Interviewer: What chemical problem does this site pose?

Designer: The target, a cell wall hydrolase involved in spore germination, presents tryptophans and prolines interspersed with histidines and charged groups. A binder must cover the greasy rings without stranding their polar neighbors. Every structure and binding effect here is computed, not measured.

Interviewer: The target sequence is: MSRRKSRWHNACVALAAMAEAEVPVTAPASPPPPPPKPPAPTAPAPPPSDEAVDILARTIWGEARGEPVRGKEAVACVVLNRVARSLDRPGGYWWGGSVVEVCHKPWQFSCWNEGDPNRAKLLKVTPRDPAFAACLRIARRALAGRLPDPTAGATHYHARGIHPPWAWRLIPCAEIGRHLFYNDVE

The starting minibinder, 69 residues long, is: MKSPEEIAYEIQKKYVKKFDEAIEEAEKKGYSEEKLAKKKDKLYEEFKKEMYKEFGDDYKQYLYDINIK

This is the structural model for those sequences.
Amino acid sequence: MSRRKSRWHNACVALAAMAEAEVPVTAPASPPPPPPKPPAPTAPAPPPSDEAVDILARTIWGEARGEPVRGKEAVACVVLNRVARSLDRPGGYWWGGSVVEVCHKPWQFSCWNEGDPNRAKLLKVTPRDPAFAACLRIARRALAGRLPDPTAGATHYHARGIHPPWAWRLIPCAEIGRHLFYNDVE
Amino acid sequence: MKSPEEIAYEIQKKYVKKFDEAIEEAEKKGYSEEKLAKKKDKLYEEFKKEMYKEFGDDYKQYLYDINIK
Repeated sequence: MSRRKSRWHNACVALAAMAEAEVPVTAPASPPPPPPKPPAPTAPAPPPSDEAVDILARTIWGEARGEPVRGKEAVACVVLNRVARSLDRPGGYWWGGSVVEVCHKPWQFSCWNEGDPNRAKLLKVTPRDPAFAACLRIARRALAGRLPDPTAGATHYHARGIHPPWAWRLIPCAEIGRHLFYNDVE
Repeated sequence: MKSPEEIAYEIQKKYVKKFDEAIEEAEKKGYSEEKLAKKKDKLYEEFKKEMYKEFGDDYKQYLYDINIK
């Protein structure tokens, strides 16, 4: 089993925060009181940036706003899988070592290209848009490490009916909505 | 003027079009799947040569997965 393939399959899991569900399922039926307010913050470790959440959510929206929830989750995982491969490789990968870098890598996600007709919509969209609100929730789960990867470690995808040369003779590892996903491009 | 990323995108877009043309020709002329695959193999080798000519040993880092719509 290739060391590369094993690391890539674990990408979303490897980024999993140690956040766990702490609330037990209990009877009796009385709801518990709300938990006490947290104490005033001490200097905690920095949280995932609001910029990373925003940029990932906009990337998902630009690439997959018309896709089912699982298709939006798949695009989020492609971004995370690219970050994970970069962190596992000495010297990194050309596509960047952070969510923001991967999303903004020129010409990788066309919705960010200057001159793309969807770029203005991408920059204006707000959480009033239900698809974007879903993308925000997915982005937060992804960056918290709580998003299972439906793509088996994919780093590449294309729309059905498009034939990029890099996909020739490859077998997709997942097909979700209108997208075909690949975890063995090299 | 053009960045390496834009040049790589343009080469990839050119070969997406060449793959589409091969598929259309195969449908028109009734080519077997094997004959179409050989044509795509040749196009893929041409794509790699063009990428290598432009970027040398680093060409693989410019194999972009653009979702072309």

Is Y64Q+D65I predicted to bind less well than this starting design?

Designer: No, far better binding is predicted. In the binder's tail, Asp65 had a salt bridge with target Arg82; Ile65 instead nestles against target Arg82, Phe109 and Tyr157, plausibly suiting those rings. Gln64 keeps tyrosine's backbone hydrogen bond to target Trp166 but leaves Trp94. The pose shifts, and neither replacement can take sole credit. Both carry forward into the reference, meaning the best design so far.

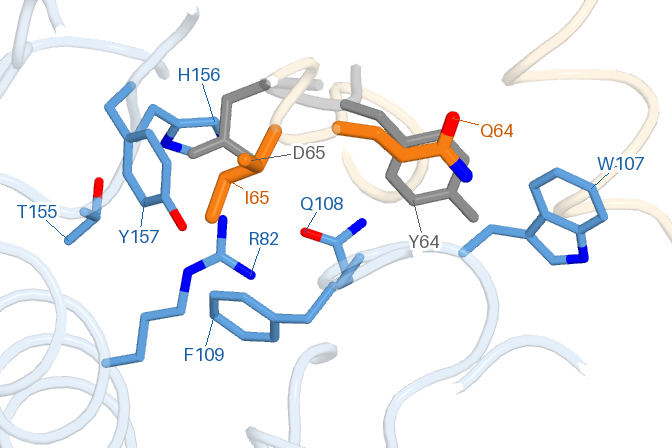
D65I+Y64Q near target Arg82, Gln108, Phe109 and Tyr157, with old side chains gray (overlaid on the new pose), new ones orange and target residues blue. Here and below, any dashes link polar atoms that lie close in one sampled model; the description keeps to bonds found in a majority of the models.

Interviewer: Would F19M+L36Y outcompete the reference?

Designer: No, it is predicted to lose badly. Met19 in helix 1 keeps phenylalanine's contacts with target His163 and Trp168, and Tyr36 newly reaches target Trp8. However, binder Ile66 loses its backbone hydrogen bond with target Ala159, which may outweigh that gain.

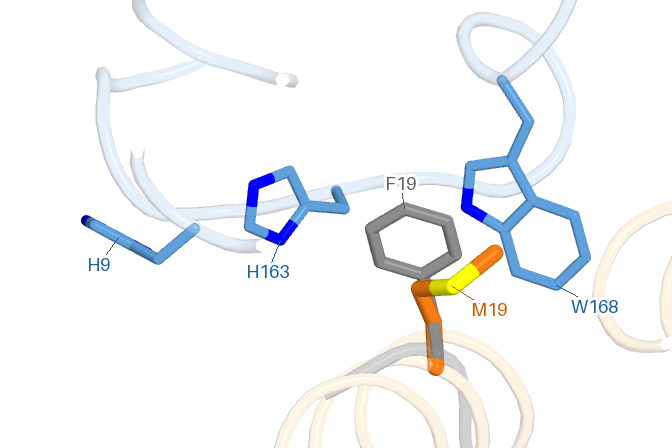
F19M beside target His163 and Trp168.

Interviewer: Is predicted binding diminished in the V16K+E27G variant?

Designer: Yes, it is expected to fall sharply. Lys16 meets target Ile162 as valine did, but brings charge to a nonpolar neighbor. Gly27 drops a faint contact with target Arg4 and may loosen helix 1. The binder's tail also loses backbone bonds to target His156 and Ala159.

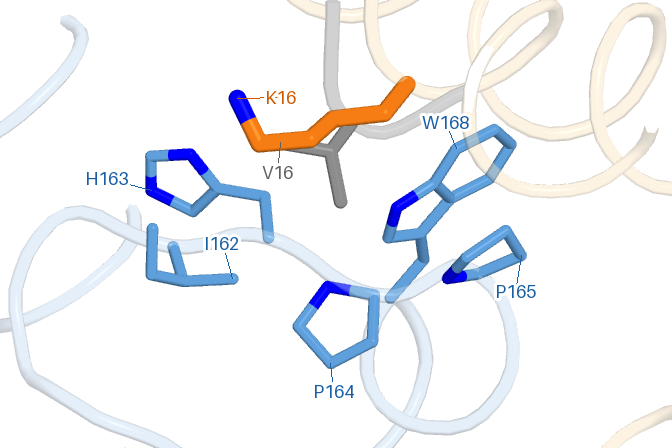
V16K near target Ile162, Pro164 and Pro165.

Interviewer: Say whether Y15I+D41V+I65F+K69M raises computed binding.

Designer: It doesn't; predicted binding falls steeply. In a shifted pose, Phe65 lies against target Trp107, away from isoleucine's niche at Arg82, Phe109 and Tyr157, perhaps because the ring fits poorly there. Val41 trades a salt bridge with target Arg169 for contact with Leu15, Ile15 loses target Pro165, and Met69 adds only glancing contacts.

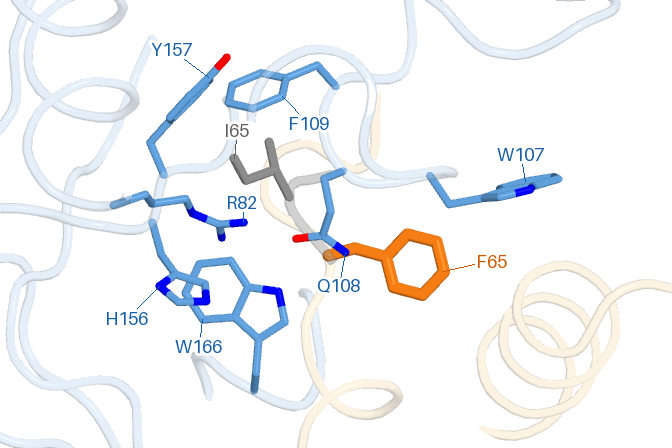
I65F with target Arg82, Trp107, Phe109 and Tyr157.

Interviewer: Is weaker binding expected from S3P+E6A+E24R+I66L?

Designer: Yes, much weaker binding is predicted. Binder Ile66 pairs its backbone with target Tyr157 and Ala159; Leu66 loses that pairing as the pose moves. Isoleucine's branching near the backbone may favor the extended shape required. The other replacements leave their own contacts largely unchanged.

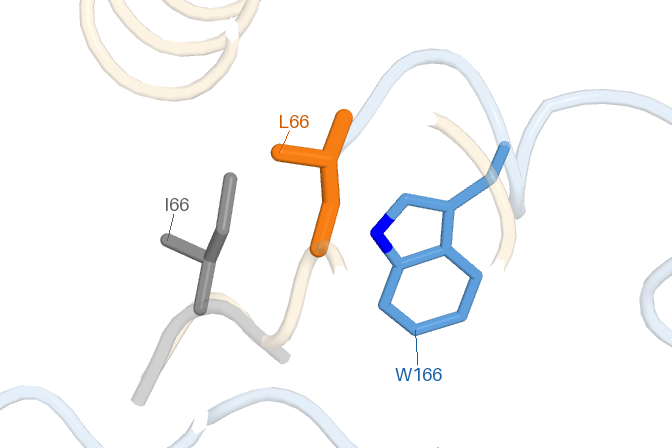
I66L near target Trp166, with the old binder overlaid on the new pose.

Interviewer: Would Y9R+E33A outcompete the reference?

Designer: No, it is expected to trail far behind. Binder Tyr9 rests against target Trp107, whereas Arg9 finds no lasting partner and the pose shifts. Losing that aromatic contact is a plausible cause, since binder position 33 has no stable contact before or after.

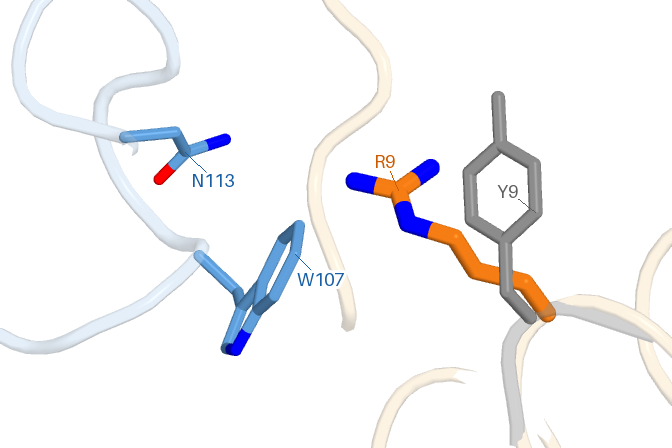
Y9R near target Trp107 and Asn113, with the old binder overlaid on the new pose.

Interviewer: Is predicted binding diminished with E6I+K40R+D41L+E45A?

Designer: Yes, modelled binding is greatly diminished. In helix 2, Arg40 exchanges lysine's bond to the target's His9 backbone for one to the Trp168 backbone. Leu41 forfeits the salt bridge to target Arg169, and Ala45 drops a faint contact there, while Ile6 stays on target Trp107. Removing acids near an arginine may be costly.

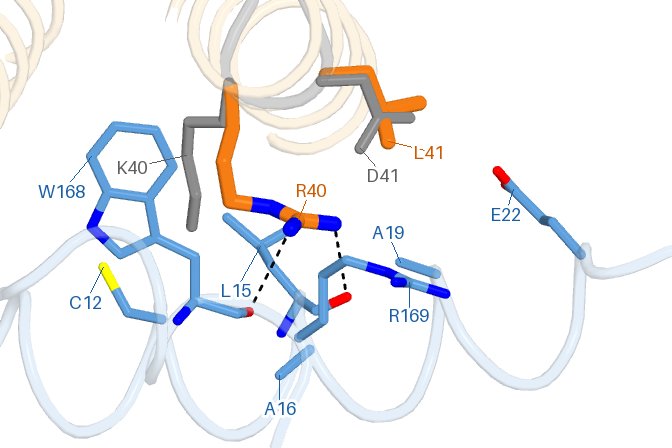
K40R+D41L near target Leu15, Trp168 and Arg169.

Interviewer: Say whether E6G+Q12T+F19I+Q61F raises predicted binding.

Designer: It doesn't; computed binding drops heavily. Gly6 only grazes target Trp107, which glutamate leaned on, and Ile19 exchanges target Trp168 for Pro165. Thr12 remains marginal, and Phe61 keeps target Trp94. Thinner cover of those first two tryptophans could matter, though the shifted pose brings other binder residues onto target Trp168.

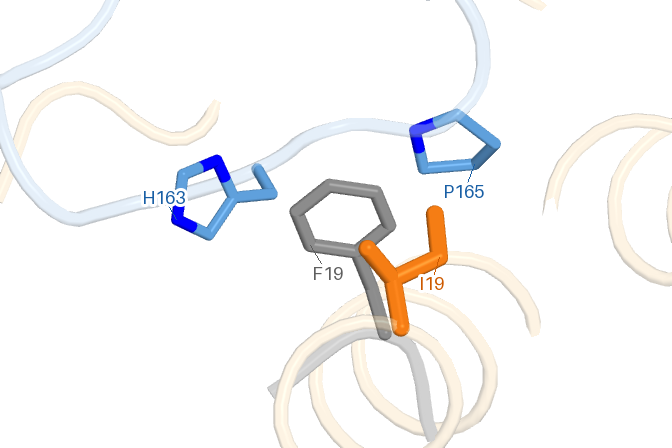
F19I beside target His163 and Pro165, with the old binder overlaid on the new pose.

Interviewer: Would E24N+K60I be expected to bind less well than the reference?

Designer: Yes, far weaker binding is predicted. Lys60 in the binder's helix 3 forms a salt bridge with target Glu186, which isoleucine cannot make. Binder position 24 stays out of contact, so the lost charge pair is the likelier cause. The tail's bond to target Ala159 also disappears.

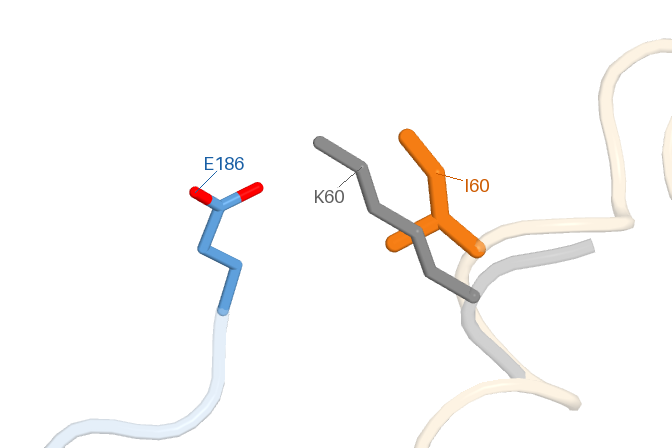
K60I beside target Glu186.

Interviewer: Would K40V+K60N outcompete the reference?

Designer: No, it would lose by a wide predicted margin. Val40 gives up the hydrogen bond to target His9 to lie against Leu15 and Trp168, and Asn60 loses target Glu186 altogether. The pose changes, and binder Leu63 loses its backbone bond to target His156. The new nonpolar contacts apparently don't compensate.

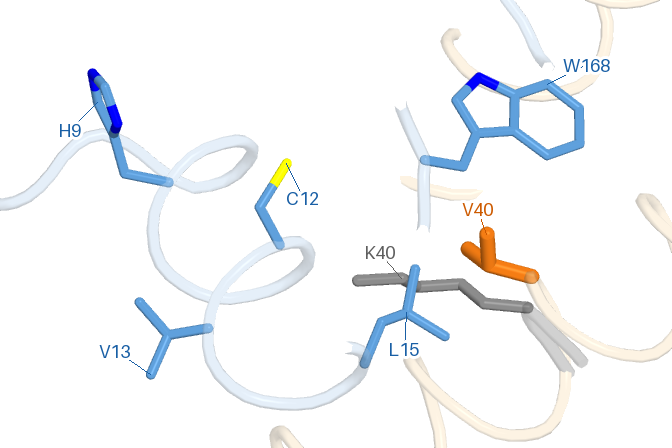
K40V near target His9, Leu15 and Trp168.

Interviewer: Is modelled binding diminished in the V16F+K40W variant?

Designer: Yes, a large decline is predicted. Phe16 adds target His163 to its Ile162 contact, while Trp40 leaves target His9 for Cys12, His163 and Trp168. Meanwhile, binder Tyr15 and Leu43 come off target Trp168, suggesting that the bulky rings displace their neighbors.

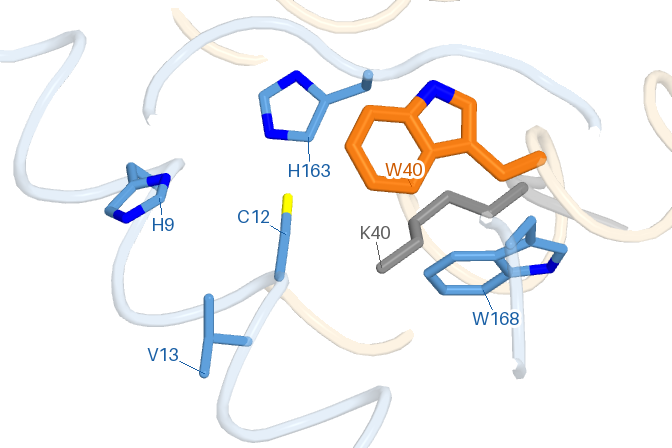
K40W near target Cys12, His163 and Trp168.

Interviewer: Say whether F19H+K60W+L63Y+K69W is expected to raise binding.

Designer: It isn't; it lowers predicted binding greatly. Trp60 abandons the salt bridge with target Glu186 for Trp94. Tyr63 keeps target Trp166 but loses Val185 and the backbone bond to His156. His19 retains its partners and Trp69 gains target Ile162, so the losses at 60 and 63 look more suspect, though the whole pose moves.

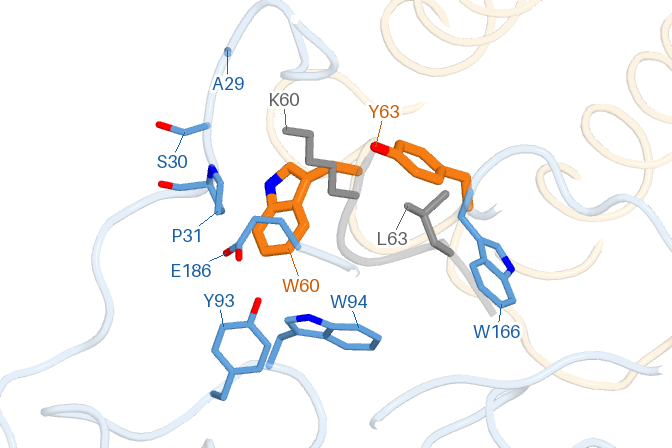
K60W+L63Y with target Trp94, Trp166 and Glu186.

Interviewer: Is weaker binding predicted for F19M+E27K+K40L+L63E?

Designer: Yes, far weaker, as modelled. Glu63 merely brushes target Trp166 and loses leucine's hold on His156 and Val185; a carboxylate probably suits that greasy spot poorly. In the altered pose, Met19 swaps target His163 for Pro165, Lys27 reaches target Leu15 and Met18, and Leu40 moves from target His9 to Trp168.

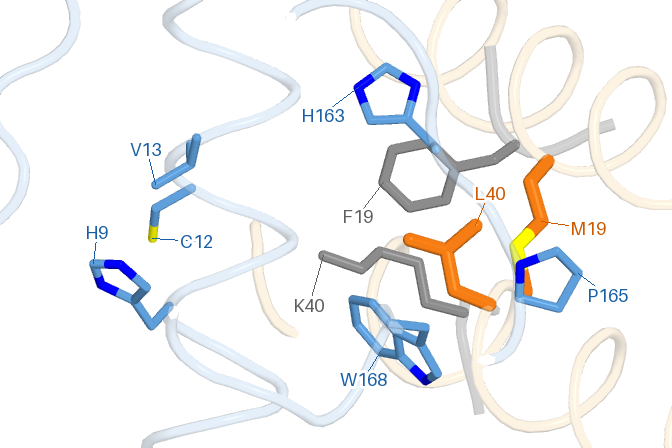
F19M+K40L near target His163, Pro165 and Trp168.

Interviewer: Would K40L+Y44H+F47W+Q61K outcompete the reference?

Designer: Yes, it is predicted to win. Trp47 spans target Pro165 and Trp166, where phenylalanine reached only the proline. Leu40 leaves target His9 for Trp168, His44 keeps target Trp168 but releases Arg169, and Lys61 adds a backbone hydrogen bond to target Trp94. Fuller coverage of the rings in a shifted pose may explain the gain, but no replacement is isolated, and K40L also appears in a losing variant. All four carry forward into the new reference.

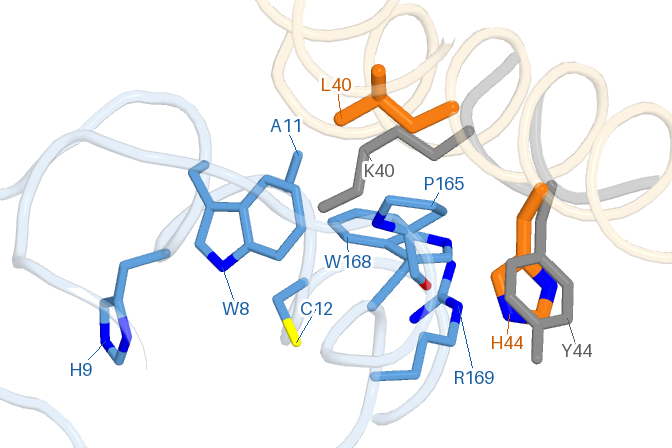
K40L+Y44H near target His9, Trp168 and Arg169.

Interviewer: Is computed binding diminished with E5F+H44M+K60I+K61W?

Designer: Yes, severely, in the prediction. Phe5 and Trp61 spread their contacts around target Trp94, and Met44 stays on target Trp168. But binder Glu5's salt bridge to target Lys105 goes, Ile60 leaves target Glu186 for Pro31, and the pose pulls binder Leu63 off target His156 and Trp166. Extra bulk seems a poor substitute for those anchors.

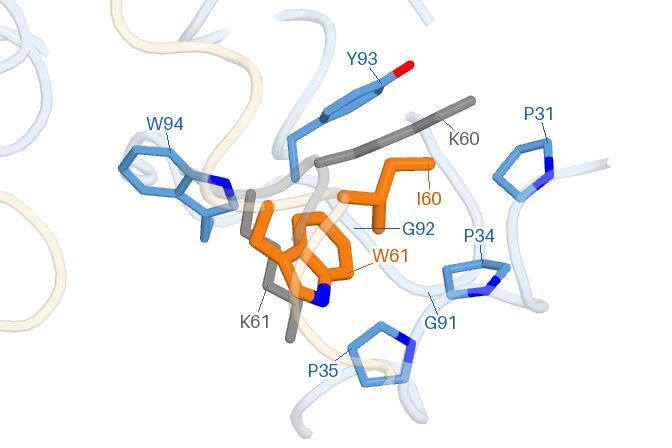
K61W+K60I near target Pro31, Pro35, Tyr93 and Trp94.

Interviewer: Say whether F19W+L36W raises predicted binding.

Designer: It doesn't; expected binding is much lower. Trp19 keeps target His163, Pro165 and Trp168 but loses Trp8. Trp36 leaves target Arg7 and spreads across Trp8, Ala11, Cys12 and Leu15, while binder Ala37 comes off target Trp168. Crowding is possible, but the contacts don't clearly explain so large a drop.

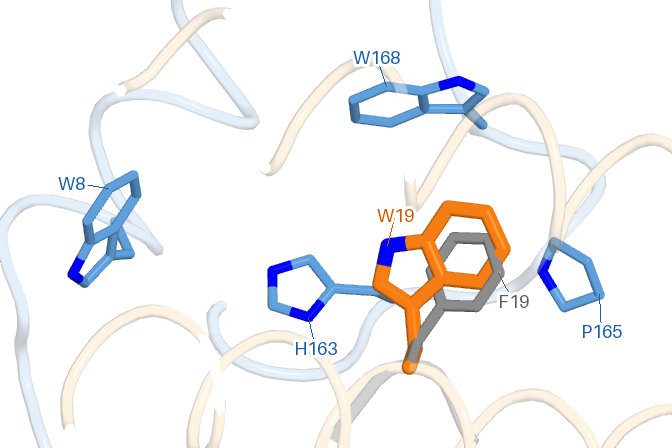
F19W among target Trp8, His163, Pro165 and Trp168.

Interviewer: Is E6D+F19R+E33A+L63F expected to bind less well than the reference?

Designer: Yes, much weaker binding is predicted. Arg19 hydrogen-bonds to target His163 but surrenders Trp8 and Pro165. Ala33 loses the salt bridge to target Arg7 and the bond to Asn10 that glutamate makes in this reference. Phe63 switches its backbone bond from target His156 to Gln108, and Asp6 scarcely reaches target Trp107. Any of these could contribute.

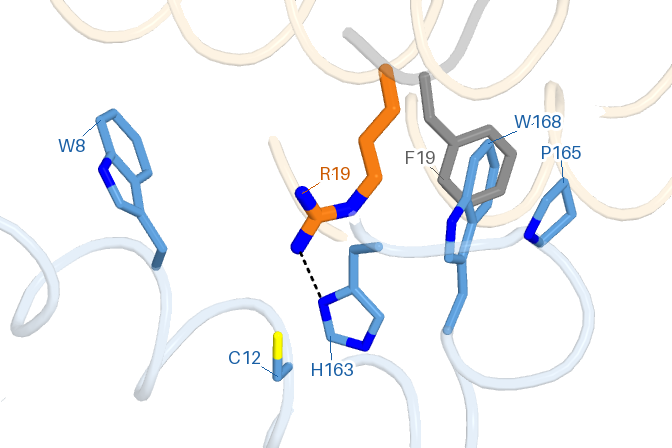
F19R among target Trp8, His163, Pro165 and Trp168.

Interviewer: Would E6Q+D20S+W47F+Q64Y outcompete the reference?

Designer: No, it is predicted to lose. Phe47 gives up target Trp166, while Tyr64 keeps its backbone bond and adds target Trp107 and Gln108. Contacts at binder positions 6 and 20 change little, but the salt bridge to target Lys105 and the backbone bond to Trp94 vanish. This fits a benefit from binder Trp47 without proving it.

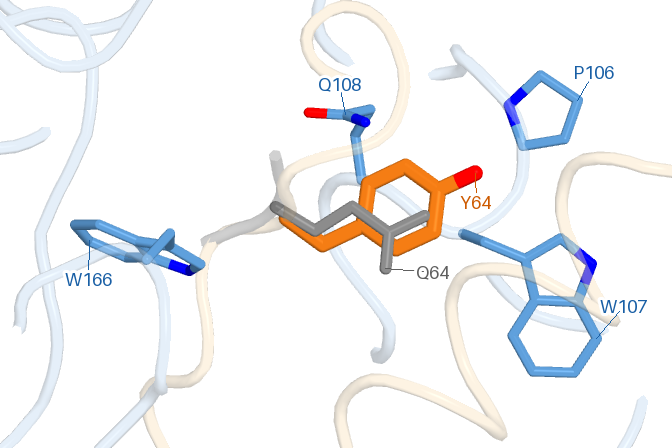
Q64Y near target Trp107, Gln108 and Trp166.

Interviewer: Which design comes out best overall?

Designer: The one combining Y64Q+D65I with K40L+Y44H+F47W+Q61K. It is predicted to bind far better than the start, and its interface is modelled with confidence.

Its sequence is: MKSPEEIAYEIQKKYVKKFDEAIEEAEKKGYSEEKLAKKLDKLHEEWKKEMYKEFGDDYKKYLQIINIK

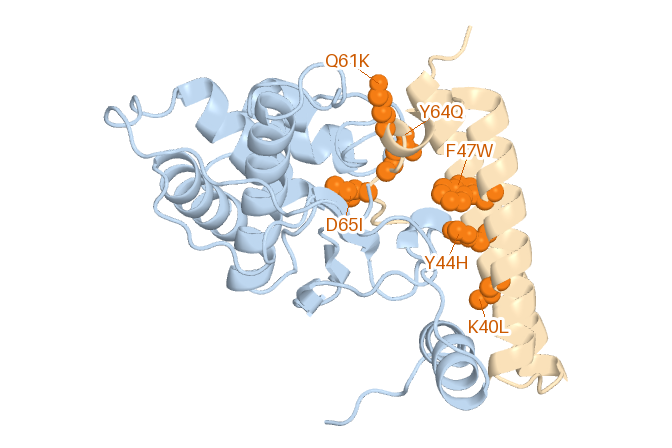
The whole final complex, with the target pale blue, the binder pale orange and side chains that differ from the start as orange spheres.

Interviewer: What does this target want from a binder?

Designer: The predictions favor a tail that combines aliphatic side chains with backbone hydrogen bonds. Binder Leu63 bonds to target His156, Ile65 sits against target Arg82, Phe109 and Tyr157, and Ile66 pairs with target Tyr157 and Ala159.

They also favor fitted cover for the target's rings: binder Tyr9 on target Trp107, Phe19 on target His163, Pro165 and Trp168, Leu40 and His44 on target Trp168, and Trp47 across target Pro165 and Trp166. Around these lie complementary charges, with binder Glu5, Glu33 and Asp41 facing target Lys105, Arg7 and Arg169, and binder Lys60 near target Glu186.

They disfavor charge at binder positions 16, 19 and 63, aromatic rings at 63 and 65, and trading salt bridges at 5, 41 or 60 for grease. Every variant replacing binder Phe19 also fares worse. Because the replacements come in groups, these preferences are inferences, but added contacts repeatedly fail to improve predicted binding when the tail's backbone bonds are lost.